The target was a stress-response A/B barrel domain-containing protein.

Target sequence: MIRHLGGFKFKDETTPEQIRYCFSELRAMVGQLPGLLKIEHGPHKSDEGLDEGLEHVFCMTFDSFESRDAYLPHPIHMERVELFGLYLERAIVLDFEPTPECTAAL

Starting binder sequence: MTLAEYIARVVALRMQIYAEGEAMFRGGASQEEILRRVDGYLRQILQLAYEYARGEGHSDAEARREAQRALDFAIGQLRFFLDRIARQQ

Predicted structure:
Amino acid sequence: MIRHLGGFKFKDETTPEQIRYCFSELRAMVGQLPGLLKIEHGPHKSDEGLDEGLEHVFCMTFDSFESRDAYLPHPIHMERVELFGLYLERAIVLDFEPTPECTAAL
Amino acid sequence: MTLAEYIARVVALRMQIYAEGEAMFRGGASQEEILRRVDGYLRQILQLAYEYARGEGHSDAEARREAQRALDFAIGQLRFFLDRIARQQ
């Protein structure tokens, strides 16, 4: 399973309502894109000072790198890219595959 | 112009850029040749982003900055797309 995750900083003038709308549209992608299994997001809550100024976190779960690759140019995703682009100051995105040897769990 | 109308029009232009860019790339065109061919679409994206920002009450300077960001992003995404299809054959 692939994690497509990152963080956002919205422009200072972006309102909470605009942010909520952005994330409602992000969540709406589930069920419209083959292999997109889950979207999680929330406000940044750490007090460690290691956040690079990012204020919101997201994580998408794909069933494969192939599905993640198909997502990037997909019109459904491009609509969200354009929407977020009106309100974002900065974004960071990272992808990885958790493997059993890279996992420790209870 | 509404937010939904703006987004739909920009995405439609980007889809046209990708379709023409891919066809030209597979026919042997360079990225530079592709950028020249799709310049009209790119200028429309620039203009749409400017007009939308002005309609939202942004100053001329702010709207120009937003339009330039939209243009730079569209160019960067086209280059990324072409690089990706080159890796796939």

All structures were predicted, and each reported effect rests on a computed assessment of the interface rather than a measurement.

## Mutant 1: Gln77Met

Gln77Met, in the binder's third helix, was computed to be unfavorable. Neither the polar glutamine nor the hydrophobic methionine touched the target consistently, so the contacts did not explain the decline. The starting design remained the baseline.

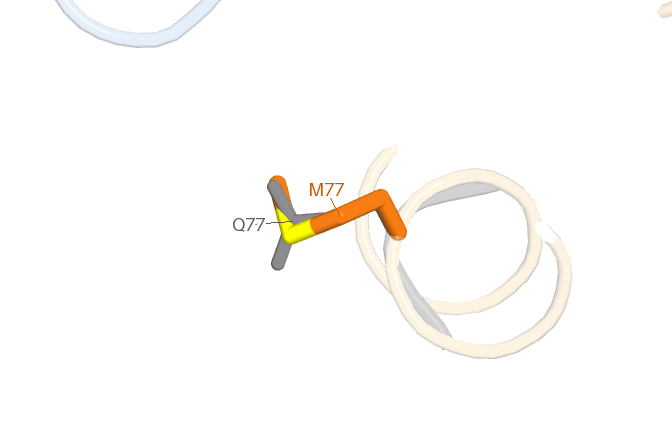
Gln77Met, with the old side chain in gray and the new in orange; target residues, blue in the close-ups, are too distant to appear here. In every panel, a dashed line is a polar contact in that particular model; some don't hold up in repeat predictions, and the text doesn't count them.

## Mutant 2: Phe80Tyr

Phe80Tyr, also in helix 3, left the modelled interface essentially unchanged and was not kept. Neither ring made lasting contact with the target, and the added hydroxyl found no partner there.

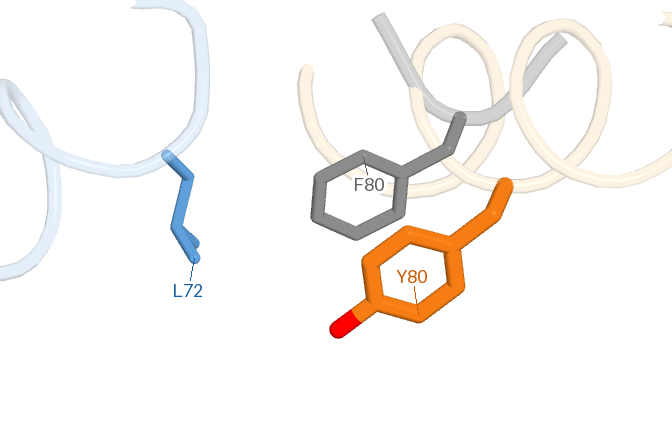
Phe80Tyr, shown with target Leu72.

## Mutant 3: Val11Ala

With Val11Ala in helix 1, the modelled interface deteriorated sharply. Alanine still touched target Met78 and Glu79, as valine had, and binder Arg84 gained a salt bridge to target Asp69. The smaller side chain probably filled its space less completely. Valine was retained.

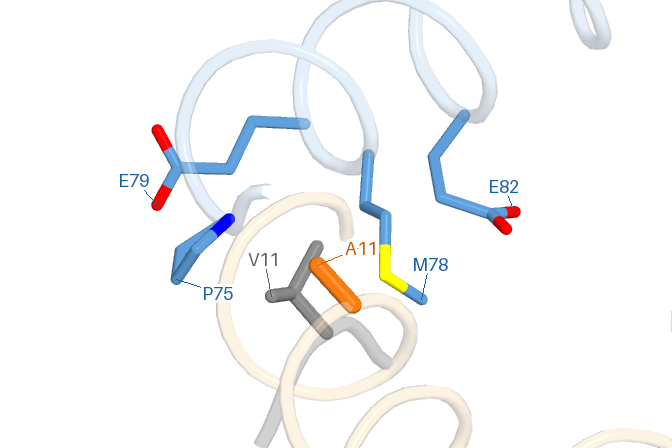
Val11Ala, shown with target Pro75, Met78, Glu79 and Glu82.

## Mutant 4: Arg84Asp

The helix 3 replacement Arg84Asp was expected to reduce affinity and was dropped. Arginine had only grazed target Asp69 and Pro73. Aspartate placed a negative charge near Asp69, making repulsion a plausible cause.

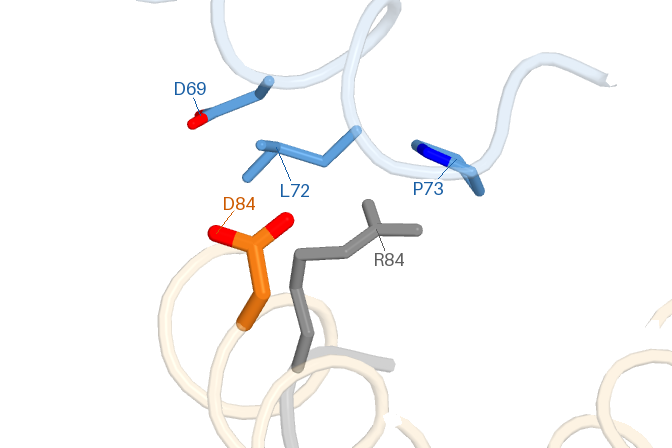
Arg84Asp, shown with target Asp69, Leu72 and Pro73.

## Mutant 5: Phe81His

Phe81His, in helix 3, improved the modelled interface. Phenylalanine had made no stable contact, whereas histidine rested against Pro73 in a target loop, and binder Tyr18 now reached that proline too. Aromatic rings often stack well on proline, and the smaller, more polar imidazole may have suited this site. The mutant became the baseline.

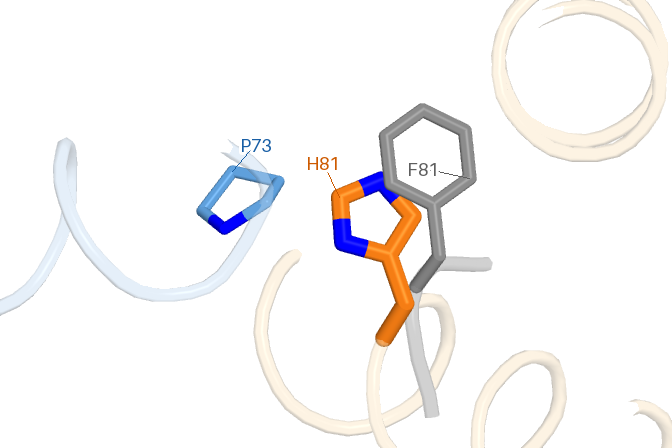
Phe81His, shown with target Pro73.

## Mutant 6: Tyr6Asn

The mutant carrying Tyr6Asn in helix 1 was predicted to bind much more weakly and was discarded. Tyrosine had covered target Leu86, but the short, polar asparagine did not engage the target. Binder Leu3 also switched from target Leu83 to Leu86. This hydrophobic patch appeared to need the broad surface of the ring.

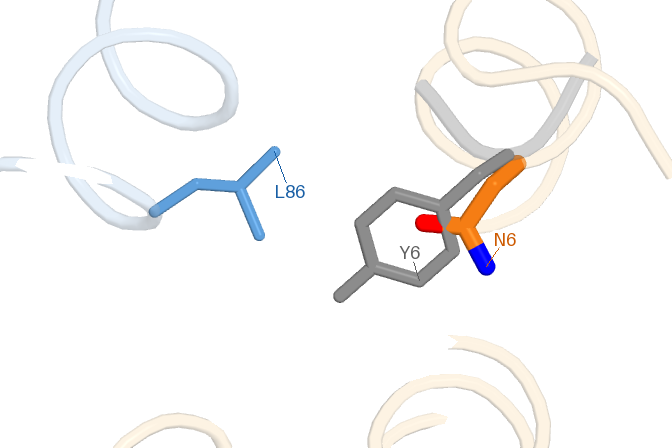
Tyr6Asn, shown with target Leu86.

## Mutant 7: Tyr18Trp

Tyr18Trp, further along helix 1, was computed to be unfavorable and was not adopted. Tyrosine had spanned target Pro73 and Met78, while tryptophan held only Pro73. Binder Val11 lost target Pro75, binder His81 lost Pro73, and the hydrogen bond from binder Gln88 to target Asp69 disappeared. The larger ring may have displaced the surrounding packing.

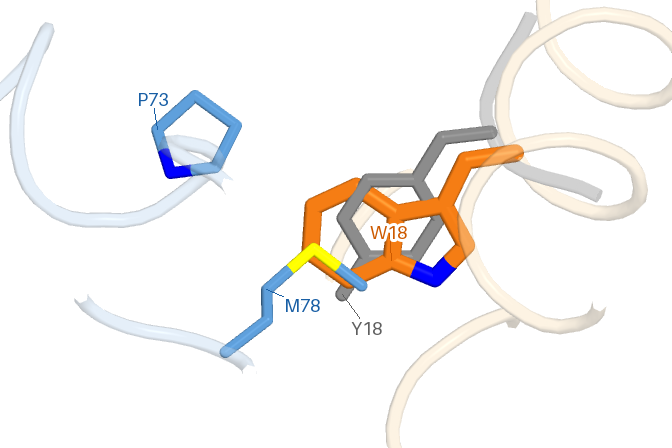
Tyr18Trp, shown with target Pro73 and Met78.

## Mutant 8: Tyr18Phe

Tyr18Phe was expected to reduce affinity, so tyrosine stayed. Phenylalanine preserved the packing against target Pro73 and Met78. The comparison suggested that the hydroxyl contributed, although the contacts did not reveal how.

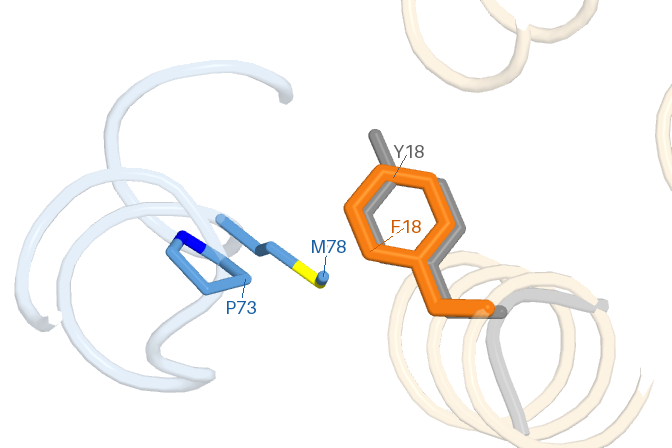
Tyr18Phe, shown with target Pro73 and Met78.

## Mutant 9: Arg14Ala

Arg14Ala, in helix 1, was computed to be strongly unfavorable and was rejected. Arginine had lain against target Met78 and formed a salt bridge with target Glu82, whereas alanine merely brushed Met78. Binder Tyr18 and His81 both lost target Pro73, and binder Arg69 lost its hydrogen bond to the backbone of target Leu88. The long, charged side chain thus seemed to anchor the wider interface.

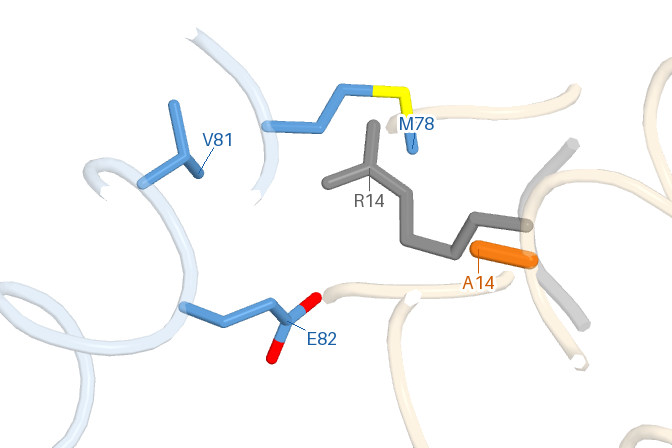
Arg14Ala, shown with target Met78, Val81 and Glu82.

## Mutant 10: Arg14Asn

The modelled interface deteriorated markedly with Arg14Asn, and the baseline stood. Asparagine kept contact with target Met78 but offered Glu82 a hydrogen bond in place of the salt bridge. Binder Phe80 and Arg84 gained packing against target Leu72 and Pro73, respectively, while binder Val11 lost target Pro75. A short, neutral donor apparently could not substitute for arginine's charge and reach.

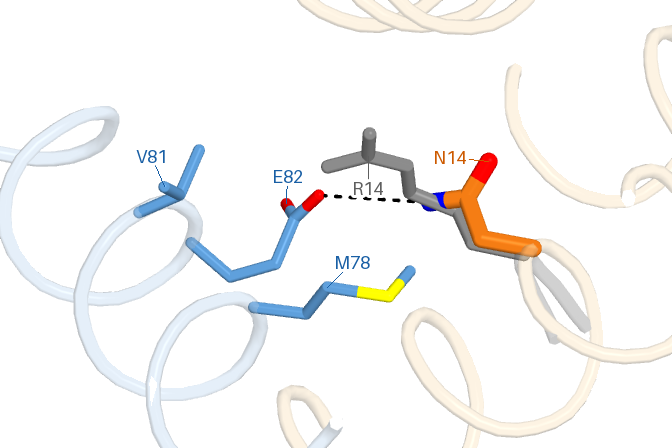
Arg14Asn, shown with target Met78, Val81 and Glu82.

## Mutant 11: Tyr18Ala

The Tyr18Ala mutant was predicted to bind more weakly and was set aside. Alanine reached neither target Pro73 nor Met78. As with tryptophan, binder Val11, His81 and Gln88 lost their respective contacts with target Pro75, Pro73 and Asp69, suggesting that tyrosine helped position this end of the interface.

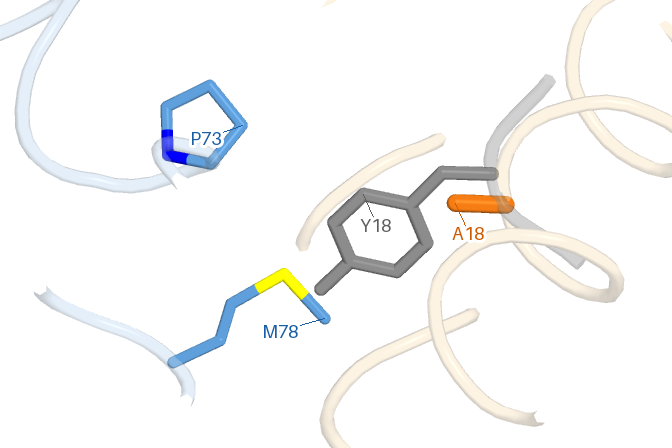
Tyr18Ala, shown with target Pro73 and Met78.

## Mutant 12: Leu3Phe

Leu3Phe, near the start of helix 1, was computed to be highly unfavorable and was not kept. Leucine had nestled against target Leu83. With phenylalanine, the binder could not be placed reliably on the target, so no new contacts could be assigned. The rigid ring may have been too bulky for the site.

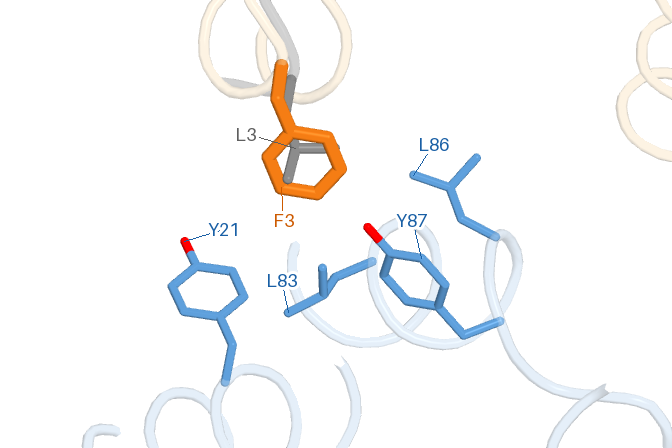
Leu3Phe, shown with target Tyr21, Leu83, Leu86 and Tyr87.

## Mutant 13: Tyr18Ile

Tyr18Ile was expected to reduce affinity substantially, and tyrosine was again retained. Isoleucine maintained neither of tyrosine's contacts with target Pro73 and Met78, and binder His81 also came away from Pro73. A branched aliphatic side chain seemed a poor substitute for the flat ring, though the contacts did not explain why it fared worse than alanine.

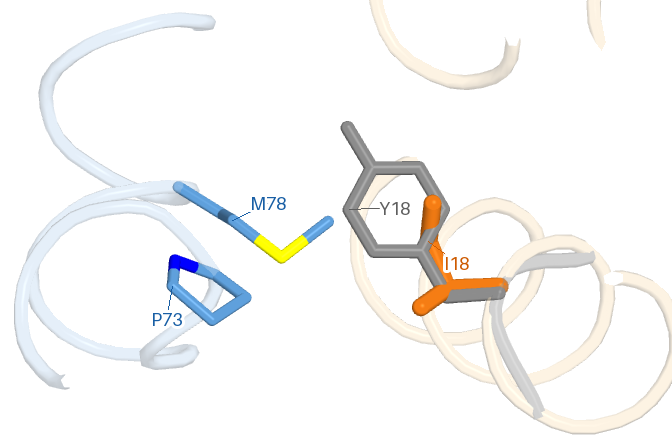
Tyr18Ile, shown with target Pro73 and Met78.

## Mutant 14: Val11Leu

Val11Leu caused a large deterioration of the modelled interface and was discarded. Valine had fitted against target Pro75, Met78 and Glu79, and leucine exchanged Pro75 for Glu82. Binder Ile7 lost Glu79, and binder Met15 lost Pro75 and Met78. Binder Arg14 gained packing against Glu82, while binder Glu66 approached the like-charged target Glu13. Together with the alanine result, this pointed to a space closely matched to valine.

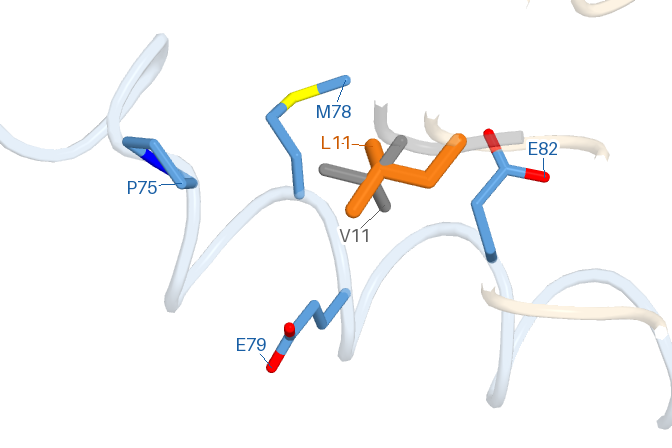
Val11Leu, shown with target Pro75, Met78, Glu79 and Glu82.

## Mutant 15: Leu3Met

Leu3Met was expected to enhance affinity. Leucine had touched target Leu83, and methionine extended the contact to target Leu86. Its flexible, unbranched chain probably adapted to this hydrophobic patch in a way that phenylalanine could not. The new baseline carried both Leu3Met and Phe81His.

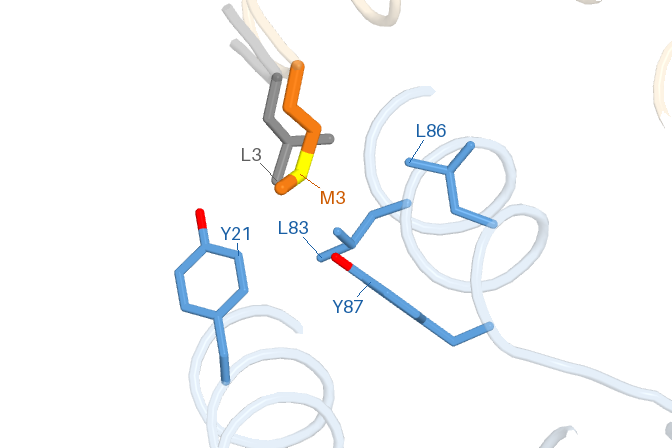
Leu3Met, shown with target Tyr21, Leu83, Leu86 and Tyr87.

## Mutant 16: Tyr18Ile

On the baseline containing Met3, Tyr18Ile was computed to be unfavorable, though less severely than before, and was not adopted. Isoleucine touched target Met78 this time but still missed Pro73, while binder Phe80 gained contact with target Leu72. Tyrosine again appeared better shaped to span Pro73 and Met78.

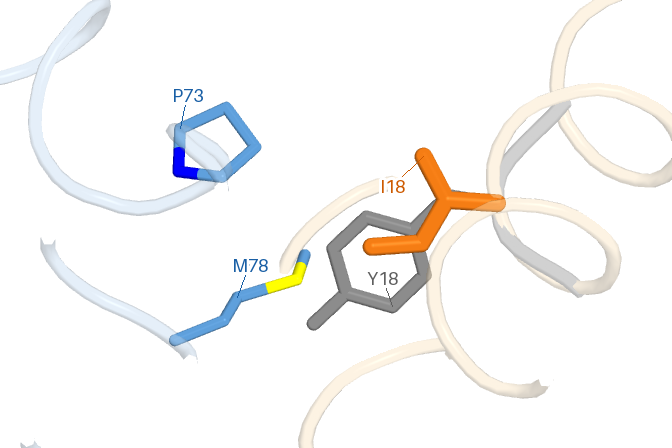
Tyr18Ile, shown with target Pro73 and Met78.

## Mutant 17: Ile85Val

Ile85Val, in helix 3, was computed to be roughly neutral, and the baseline was unchanged. Neither side chain engaged the target consistently, which may explain why removing a methyl group mattered little. Neighboring binder Arg84 gained packing against target Asp69 without evident benefit.

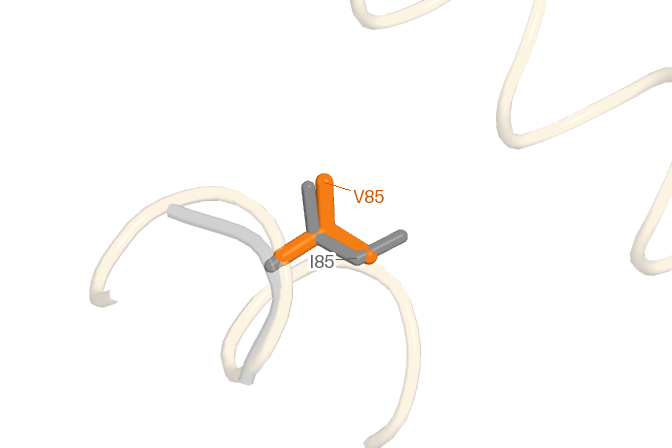
Ile85Val, with no target residue near enough to be drawn.

## Mutant 18: His81Phe

The mutant with His81Phe, which restored the starting residue, was predicted to bind more weakly, so histidine stayed. Both rings lay against target Pro73 in this background. That contact alone therefore did not account for histidine's advantage, which may have come from its smaller size or greater polarity.

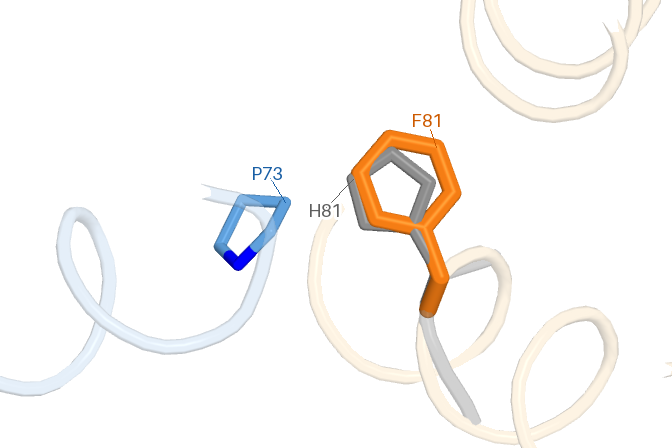
His81Phe, shown with target Pro73.

## The resulting design

The best design combined Leu3Met and Phe81His. Its interface was modelled with confidence, and it was predicted to bind much more tightly than the starting design.

Final binder sequence: MTMAEYIARVVALRMQIYAEGEAMFRGGASQEEILRRVDGYLRQILQLAYEYARGEGHSDAEARREAQRALDFAIGQLRFHLDRIARQQ

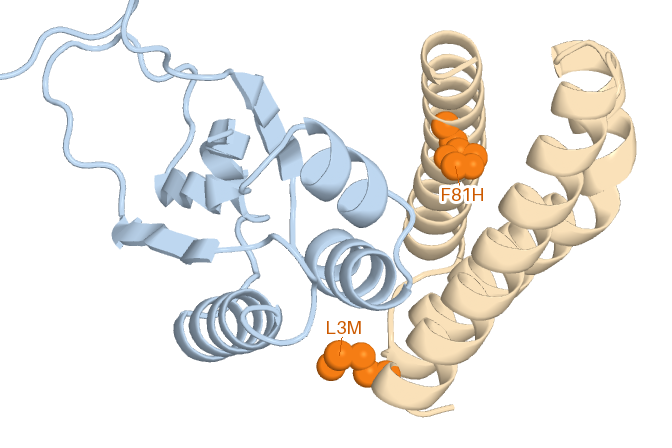
The whole final complex, with the target in pale blue, the binder in pale orange and the replaced side chains, Met3 and His81, as orange spheres.

## What the predictions favored

Binder helix 1 carried most of the interface. At one end, target Leu83 and Leu86 favored a flexible hydrophobic residue at binder position 3 and a large ring at position 6, supplied by Met3 and Tyr6. In the middle, compact Val11 suited target Pro75, Met78 and Glu79, while Arg14 provided both packing against Met78 and a positive charge for target Glu82. At the other end, Tyr18 spanned target Met78 and Pro73 and outperformed every alternative tried. In helix 3, histidine was preferred to phenylalanine at position 81, beside Pro73.

Binder Ile7, Val10, Met15, Tyr52 and Phe73 added nonpolar packing, binder Glu66 formed a salt bridge with target Lys11, and binder Gln88 hydrogen-bonded to target Asp69. These positions were not varied, so their individual importance remained untested.

The predictions most strongly disfavored phenylalanine at binder position 3, asparagine at 6, a smaller or larger side chain at 11, short neutral residues at 14 and, on the earlier baseline, isoleucine at 18. They also argued against methionine at 77 and a negative charge at 84, near target Asp69. Conservative replacements at 80 and 85 made little difference.